Engineer: The target is DNA polymerase III subunit chi from Hyphomicrobiales: MTEVTFYHLTETALEAALPGLVEKSLARQWRTVIQVPDAQACEEVDMMLWTHEPVSFLPHGRDGDEPAADHPVFVTASTDNPNGAAIRFVVRGAAPDGDLSAYQRVAIMFDGQDDEAVQQARGHWKTLKADGHTLAYWKQSPEGRWERAA

The starting nanobody is: EVQLVESGGGLVQPGGSLTLSCAASGFTISGLRMAWYRQAPGKKRELVAGILPSGSARYMDSVKGRFTISRDNAKNSVYLQMNSLRAEDTAVYYCATQIPIGGGDPVLGPYKILWGQGTLVTVSS

Modelled complex:
Amino acid sequence: MTEVTFYHLTETALEAALPGLVEKSLARQWRTVIQVPDAQACEEVDMMLWTHEPVSFLPHGRDGDEPAADHPVFVTASTDNPNGAAIRFVVRGAAPDGDLSAYQRVAIMFDGQDDEAVQQARGHWKTLKADGHTLAYWKQSPEGRWERAA
Amino acid sequence: EVQLVESGGGLVQPGGSLTLSCAASGFTISGLRMAWYRQAPGKKRELVAGILPSGSARYMDSVKGRFTISRDNAKNSVYLQMNSLRAEDTAVYYCATQIPIGGGDPVLGPYKILWGQGTLVTVSS
């Protein structure tokens, strides 16, 4: 049974939030996969990780940077676990399909300013809860801090 | 002692070319990602280009098509070929990498960022 965490982005964009969460995952010694919906999003998230602040090197690759196992963080449009990750981020509207049981945590990050993204996240919550996953819900305070709401 | 040393900076006219070099000592770069950053006066340090151990490279849009990052693991060095230089490329250029702290995991950490001292590139008529 995998913990599935929903991150509701109301105050900051993905670019401001994702790299910090990835850094925290690496500090826990968790290999990380970041699932995106398509190749364009893969390139965008790849460059997001190269350019994040503060200036630091996240040790990452993306689709095309083979072998995937050499990368502690891997950005992919696939639903596979190509780099042996313990945590899977699902971002940019990608669907949390496939076998989630291999992960310690699945993190679904969704744009709170996009009504379709919010509706999709609610649908995923219902489905994943019915499948027996342990769910958590985090929202941002007005200052942008993460607060557990459920 | 671990160190990165940049060289190759100087004064060049617009449209000109320079090659920057970065030599590593006290550690081996072959398994490490390497990058070039630059800092113009009064601005934040920004990524220019990065390169993976495999040789796979990434570039900021402002330099794509004009700059090429490369590595030579046998010489323990990284290079930045800069062509079609513009006045806005004027900056101090820094080589950087991540190295493990105190015998930490080279992949998972903990890490520190190792910076070179920088080399000045001035693009001016």
């Amino acid at each position: 049974m995998t913990e599935v965490t929903f991150y509701h982005l109301t105050e900051t964009a993905l670019e401001a939030a994702l790299p910090g969460l990835v850094e925290k995952s690496l500090a826990r010694q968790w290999r990380t996969v970041i699932q995106v919906p398509d190749a364009q999003a893969c390139e965008e998230v790849d460059m997001m990780l190269w350019t994040h602040e503060p200036v630091s090197f996240l040790p990452h690759g993306r689709d095309g940077d083979e072998p995937a196992a050499d990368h502690p963080v891997f950005v992919t449009a696939s639903t596979d676990n190509p780099n042996g990750a313990a945590i899977r981020f699902v971002v940019r509207g990608a669907a949390p399909d496939g076998d989630l049981s291999a992960y310690q945590r699945v993190a679904i990050m969704f744009d709170g300013q996009d009504d379709e993204a919010v509706q999709q996240a609610r649908g995923h919550w219902k489905t994943l809860k019915a499948d027996g996953h342990t769910l958590a819900y985090w929202k941002q305070s007005p200052e942008g801090r993460w607060e557990r709401a459920a | 002692e671990v160190q990165l040393v940049e060289s190759g900076g100087g004064l060049v006219q617009p449209g000109g070319s320079l090659t920057l070099s970065c030599a590593a000592s006290g550690f081996t770069i072959s398994g490490l990602r390497m990058a070039w950053y630059r800092q113009a006066p009064g601005k934040k340090r920004e990524l220019v280009a990065g390169i993976l151990p495999s040789g796979s490279a990434r570039y900021m849009d402002s330099v794509k098509g004009r700059f090429t990052i490369s590595r030579d693991n046998a010489k323990n060095s990284v290079y930045l070929q800069m062509n079609s230089l513009r006045a806005e490329d004027t900056a101090v250029y820094y080589c950087a990498t991540q190295i493990p702290i105190g015998g930490g995991d080279p992949v998972l950490g903990p890490y520190k960022i190792l910076w070179g001292q920088g080399t000045l590139v001035t693009v001016s008529s």

How does it sit?

Analyst: Every structure and outcome here is a prediction, with no measured affinity behind it. Numbering is sequential along each chain. Binder R33, in CDR1, lies against target W50 and F57 and hydrogen-bonds to L58 and H60. Binder R58, in CDR2, rests on the target helix bearing D46, M47 and W50, and forms salt bridges with D46 and D65. Binder A35, Y37, A96, Q98 and I113 surround target F57, while L108, in CDR3, meets target Q29 and P72.

Engineer: With that as the reference, what about I to T at position 51, L to Y at position 108 and Y to R at position 111?

Analyst: This mutant is expected to be a stronger binder and becomes the reference. Binder Y108 keeps target Q29 and trades P72 for L26. Position 51 still grazes target W50, and position 111 loses a faint contact with target P59. The tyrosine's broad ring may help, but no edit is isolated.

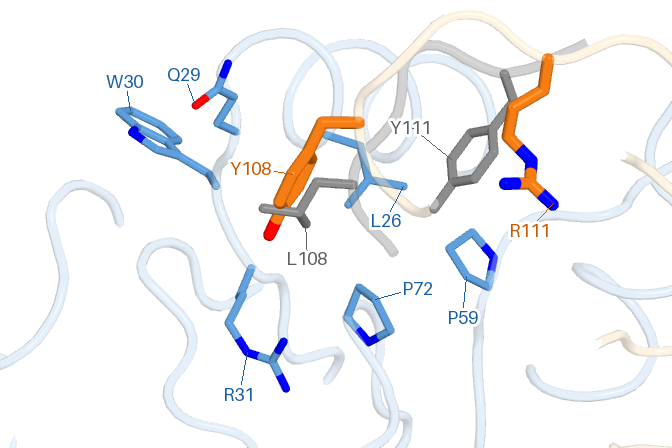
L to Y at position 108 and Y to R at position 111 near target L26, Q29, P59 and P72, with old side chains gray, new ones orange and target residues blue. Throughout, dashed lines are the polar contacts of just the one model drawn; the text goes by what most predictions agree on, which may be fewer bonds.

Engineer: M to F at position 34, with Y to N at position 108?

Analyst: Expect a much weaker binder. N108 leaves target L26 and Q29 to hydrogen-bond with R31, while binder F34 only brushes target W50 and F57. Either edit could be responsible.

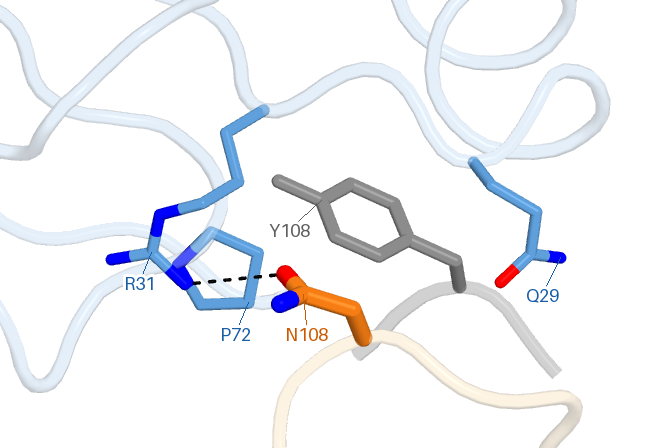
Y to N at position 108 near target Q29, R31 and P72, with the old binder overlaid on the new pose.

Engineer: R to Y at position 58?

Analyst: That is expected to be a far weaker binder. No reliable pose emerges, but neutral tyrosine cannot replace the salt bridges to target D46 and D65, which is the likely cost.

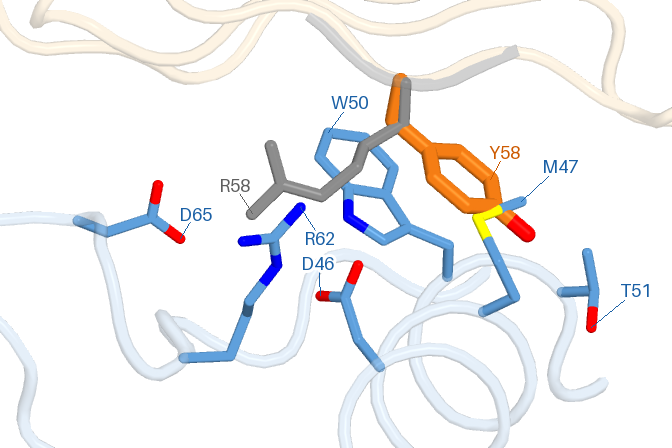
R to Y at position 58, placed on the earlier pose beside target D46, W50 and D65.

Engineer: G to W at position 50, plus R to H at position 58?

Analyst: Again a much weaker binder is expected, with no dependable pose. Histidine is shorter than arginine and mostly uncharged, so it probably serves the target's aspartates poorly. The new tryptophan might also crowd the target's own W50, which the glycine just grazes.

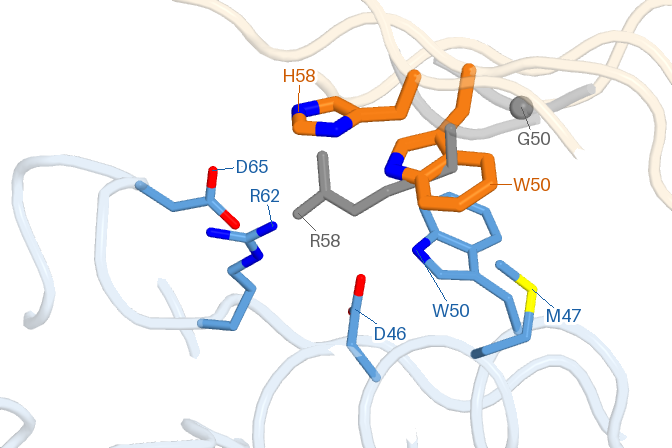
G to W at position 50 and R to H at position 58, near target D46, W50 and D65.

Engineer: S to K at position 56 and A to I at position 96?

Analyst: Predicted binding is about unchanged, so the reference stays. Binder position 56 swaps a hydrogen bond with target D65 for one with the G64 backbone. Binder I96, though larger than alanine, makes less contact with target F57.

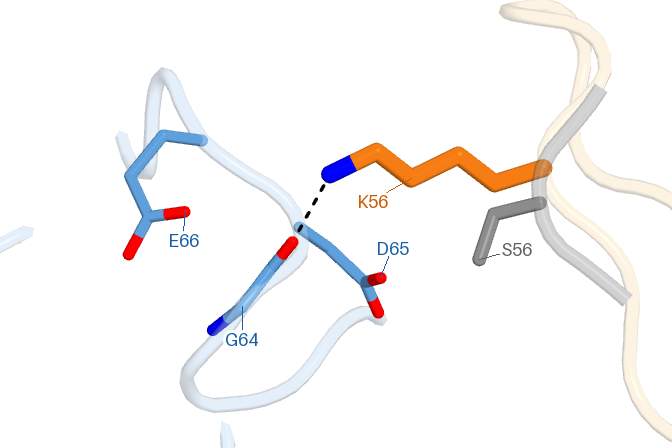
S to K at position 56, beside target G64, D65 and E66.

Engineer: How about A to M at position 35, Y to M at position 59 and A to L at position 96?

Analyst: Together they give what is expected to be a much weaker binder. Both alanines' contacts with target F57 go: binder M35 meets target W50 instead, and L96 has no steady partner. Position 59 loses its light touch on target M47. The longer side chains may leave F57 too little room.

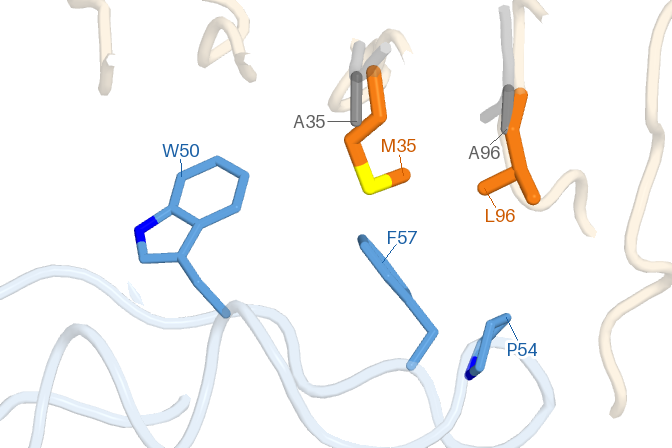
A to M at position 35 and A to L at position 96, near target W50 and F57.

Engineer: R to V at both positions 33 and 58?

Analyst: This is expected to be a far weaker binder, and its placement is uncertain. Valine's side chain can supply neither R33's hydrogen bonds to target L58 and H60 nor R58's salt bridges.

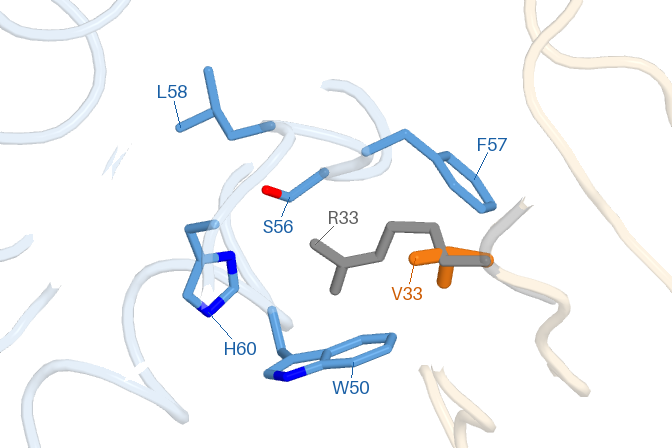
R to V at position 33, placed on the earlier pose near target W50, F57, L58 and H60.

Engineer: R to F at position 58?

Analyst: A much weaker binder is expected, without a trustworthy pose. A ring could in principle cover target M47 and W50, but offers D46 and D65 no opposite charge.

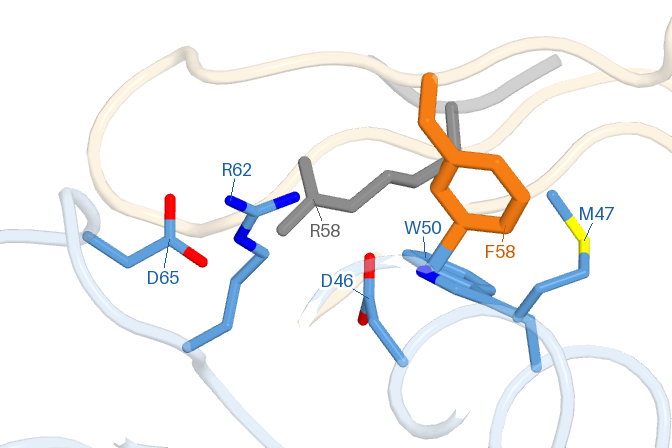
R to F at position 58, with target D46, M47, W50 and D65.

Engineer: And R to W at position 58?

Analyst: It too is expected to be a far weaker binder, with no settled pose. More aromatic surface apparently cannot compensate for the missing salt bridges.

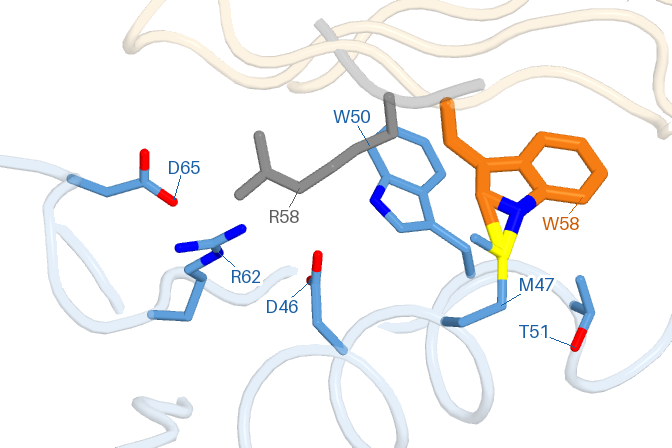
R to W at position 58, with target D46, W50, T51 and D65.

Engineer: S to R at position 56, with Y to D at position 108?

Analyst: The mutant is expected to be a weaker binder. Binder R56 forms a salt bridge with target D65, and binder D108 with target R31. However, R56 sits near the like-charged target R62, and the tyrosine's contacts with target L26 and Q29 vanish. Those costs may outweigh the new pairs.

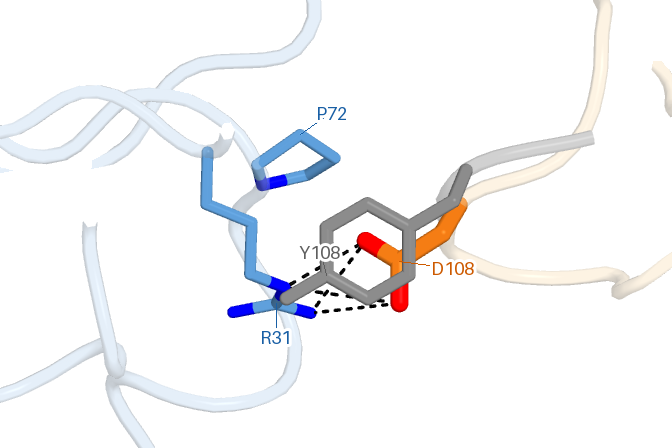
Y to D at position 108 near target R31 and P72, with the old binder overlaid on the new pose.

Engineer: R to F at position 33, R to N at position 58 and Y to R at position 108?

Analyst: Expect a much weaker binder. It cannot be placed reliably. Losing both original arginines' polar contacts is a plausible cause, and the effect at position 108 cannot be separated.

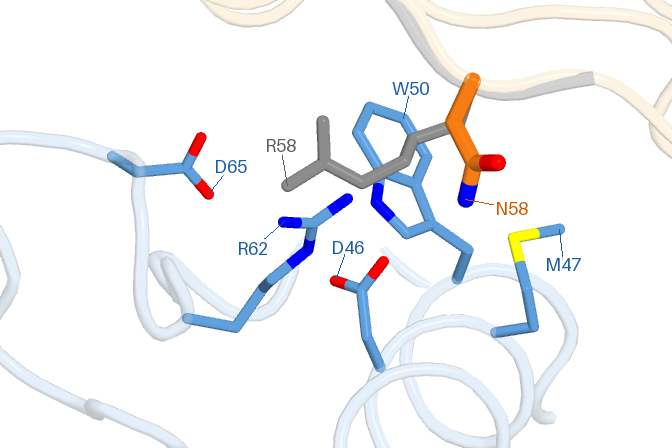
R to N at position 58, placed on the earlier pose near target D46, W50 and D65.

Engineer: Y to S at position 108 alone?

Analyst: That is expected to be a weaker binder. Serine retains target Q29 but loses L26, perhaps for lack of reach, and binder Y37 comes off target V55.

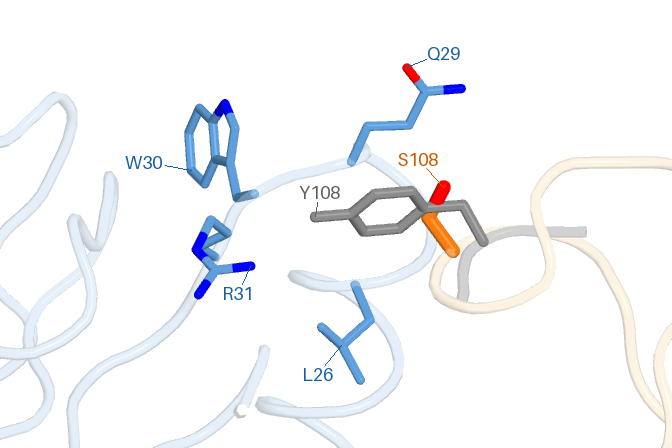
Y to S at position 108, beside target L26 and Q29.

Engineer: Y to G at position 108?

Analyst: A weaker binder is expected here too. Lacking a side chain, glycine only skims target L26, A27 and Q29. New contacts from binder D105 to target Q29 and binder V107 to target R31 seem not to compensate.

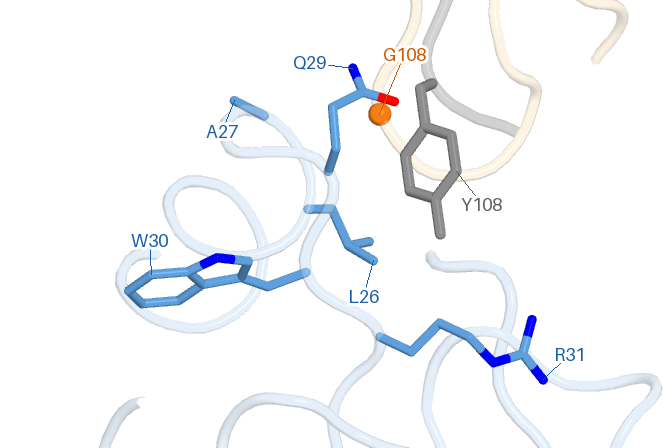
Y to G at position 108, beside target L26, A27 and Q29.

Engineer: Q to G at position 98?

Analyst: This mutant is expected to be a stronger binder and is the new reference. Glycine keeps little of glutamine's contact with target F57. Binder Y37 and W115 also leave target V55, and binder S56 loses its hydrogen bond to target D65. These losses do not explain the gain.

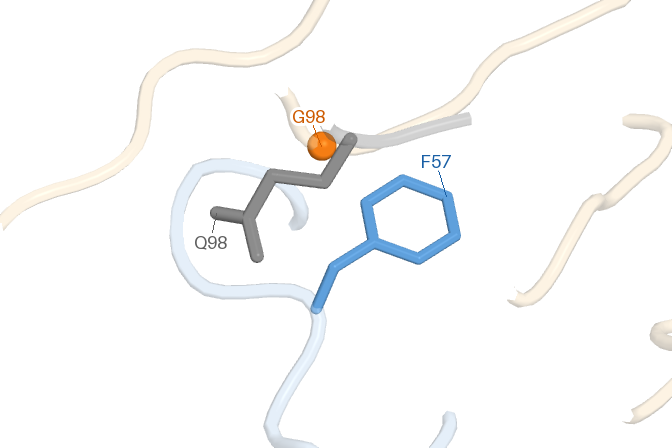
Q to G at position 98, next to target F57.

Engineer: A to V at position 35 and Y to D at position 59?

Analyst: Expected binding is much the same, and neither edit is kept. Binder V35 holds target F57 and adds W50, but binder A96 loses F57. Position 59 gives up its faint contact with target M47.

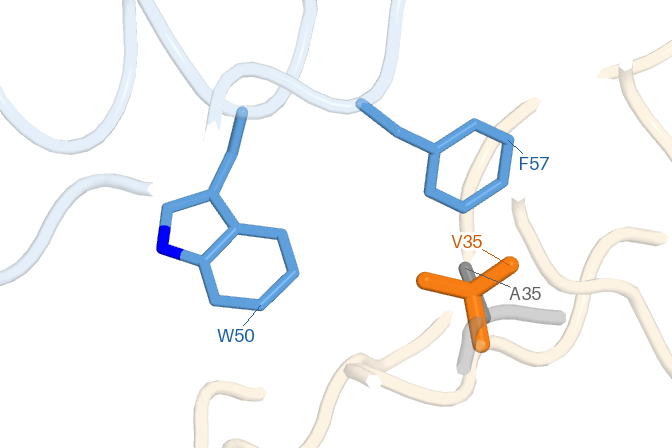
A to V at position 35, with target W50 and F57.

Engineer: P to L at position 106, with Y to Q at position 108?

Analyst: A stronger binder is expected, so both edits join the reference. Position 106 has no steady target contact before or after, and Q108 only brushes target Q29, though binder Y37 regains target V55. Replacing proline may let CDR3 settle differently, but the contacts leave the cause open.

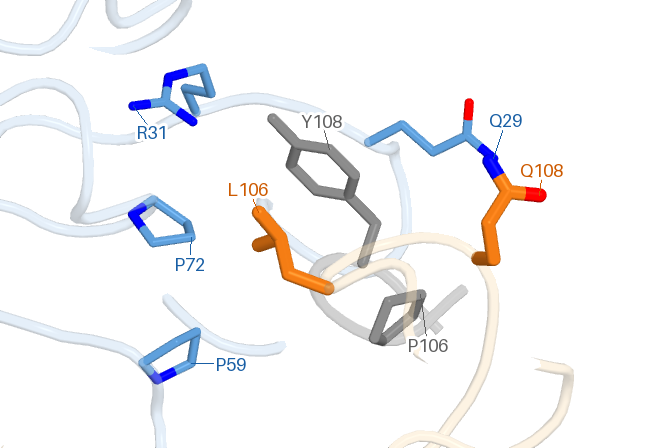
P to L at position 106 and Y to Q at position 108 near target Q29, R31 and P72, with the old binder overlaid on the new pose.

Engineer: Which design is best overall?

Analyst: That last mutant, which is expected to be a far stronger binder than the start and has a confidently modelled interface. It carries T51, G98, L106, Q108 and R111: EVQLVESGGGLVQPGGSLTLSCAASGFTISGLRMAWYRQAPGKKRELVAGTLPSGSARYMDSVKGRFTISRDNAKNSVYLQMNSLRAEDTAVYYCATGIPIGGGDLVQGPRKILWGQGTLVTVSS

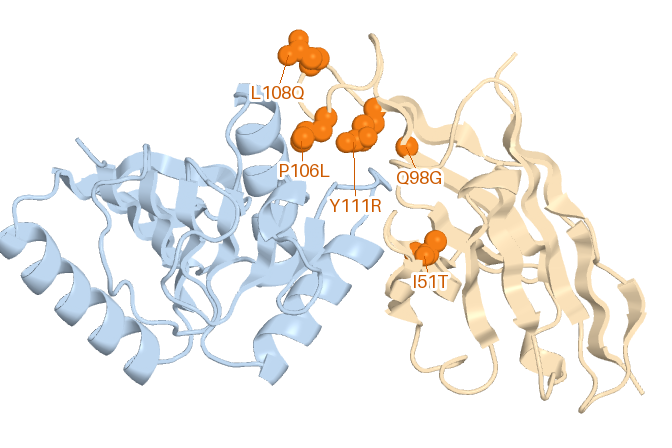
The final complex, with the target pale blue, the binder pale orange and side chains that differ from the start as orange spheres.

Engineer: What does this target want from a binder?

Analyst: The predictions most clearly favor arginine at binder position 58, long enough to lie along target M47 and W50 and charged to pair with D46 and D65. They also favor keeping R33 for its hydrogen bonds to target L58 and H60, although it is never changed alone.

Around target F57 and V55, they favor a hydrophobic surface built from binder A35, Y37, A96, I113 and W115. Mutants carrying V35 or I96 hold level, while the one combining M35, M59 and L96 fares much worse.

In CDR3, they favor glycine over glutamine at position 98. At position 108, tyrosine and glutamine each appear in improved mutants, always with other edits. They argue against serine or glycine there, and above all against exchanging R58 for an aromatic side chain.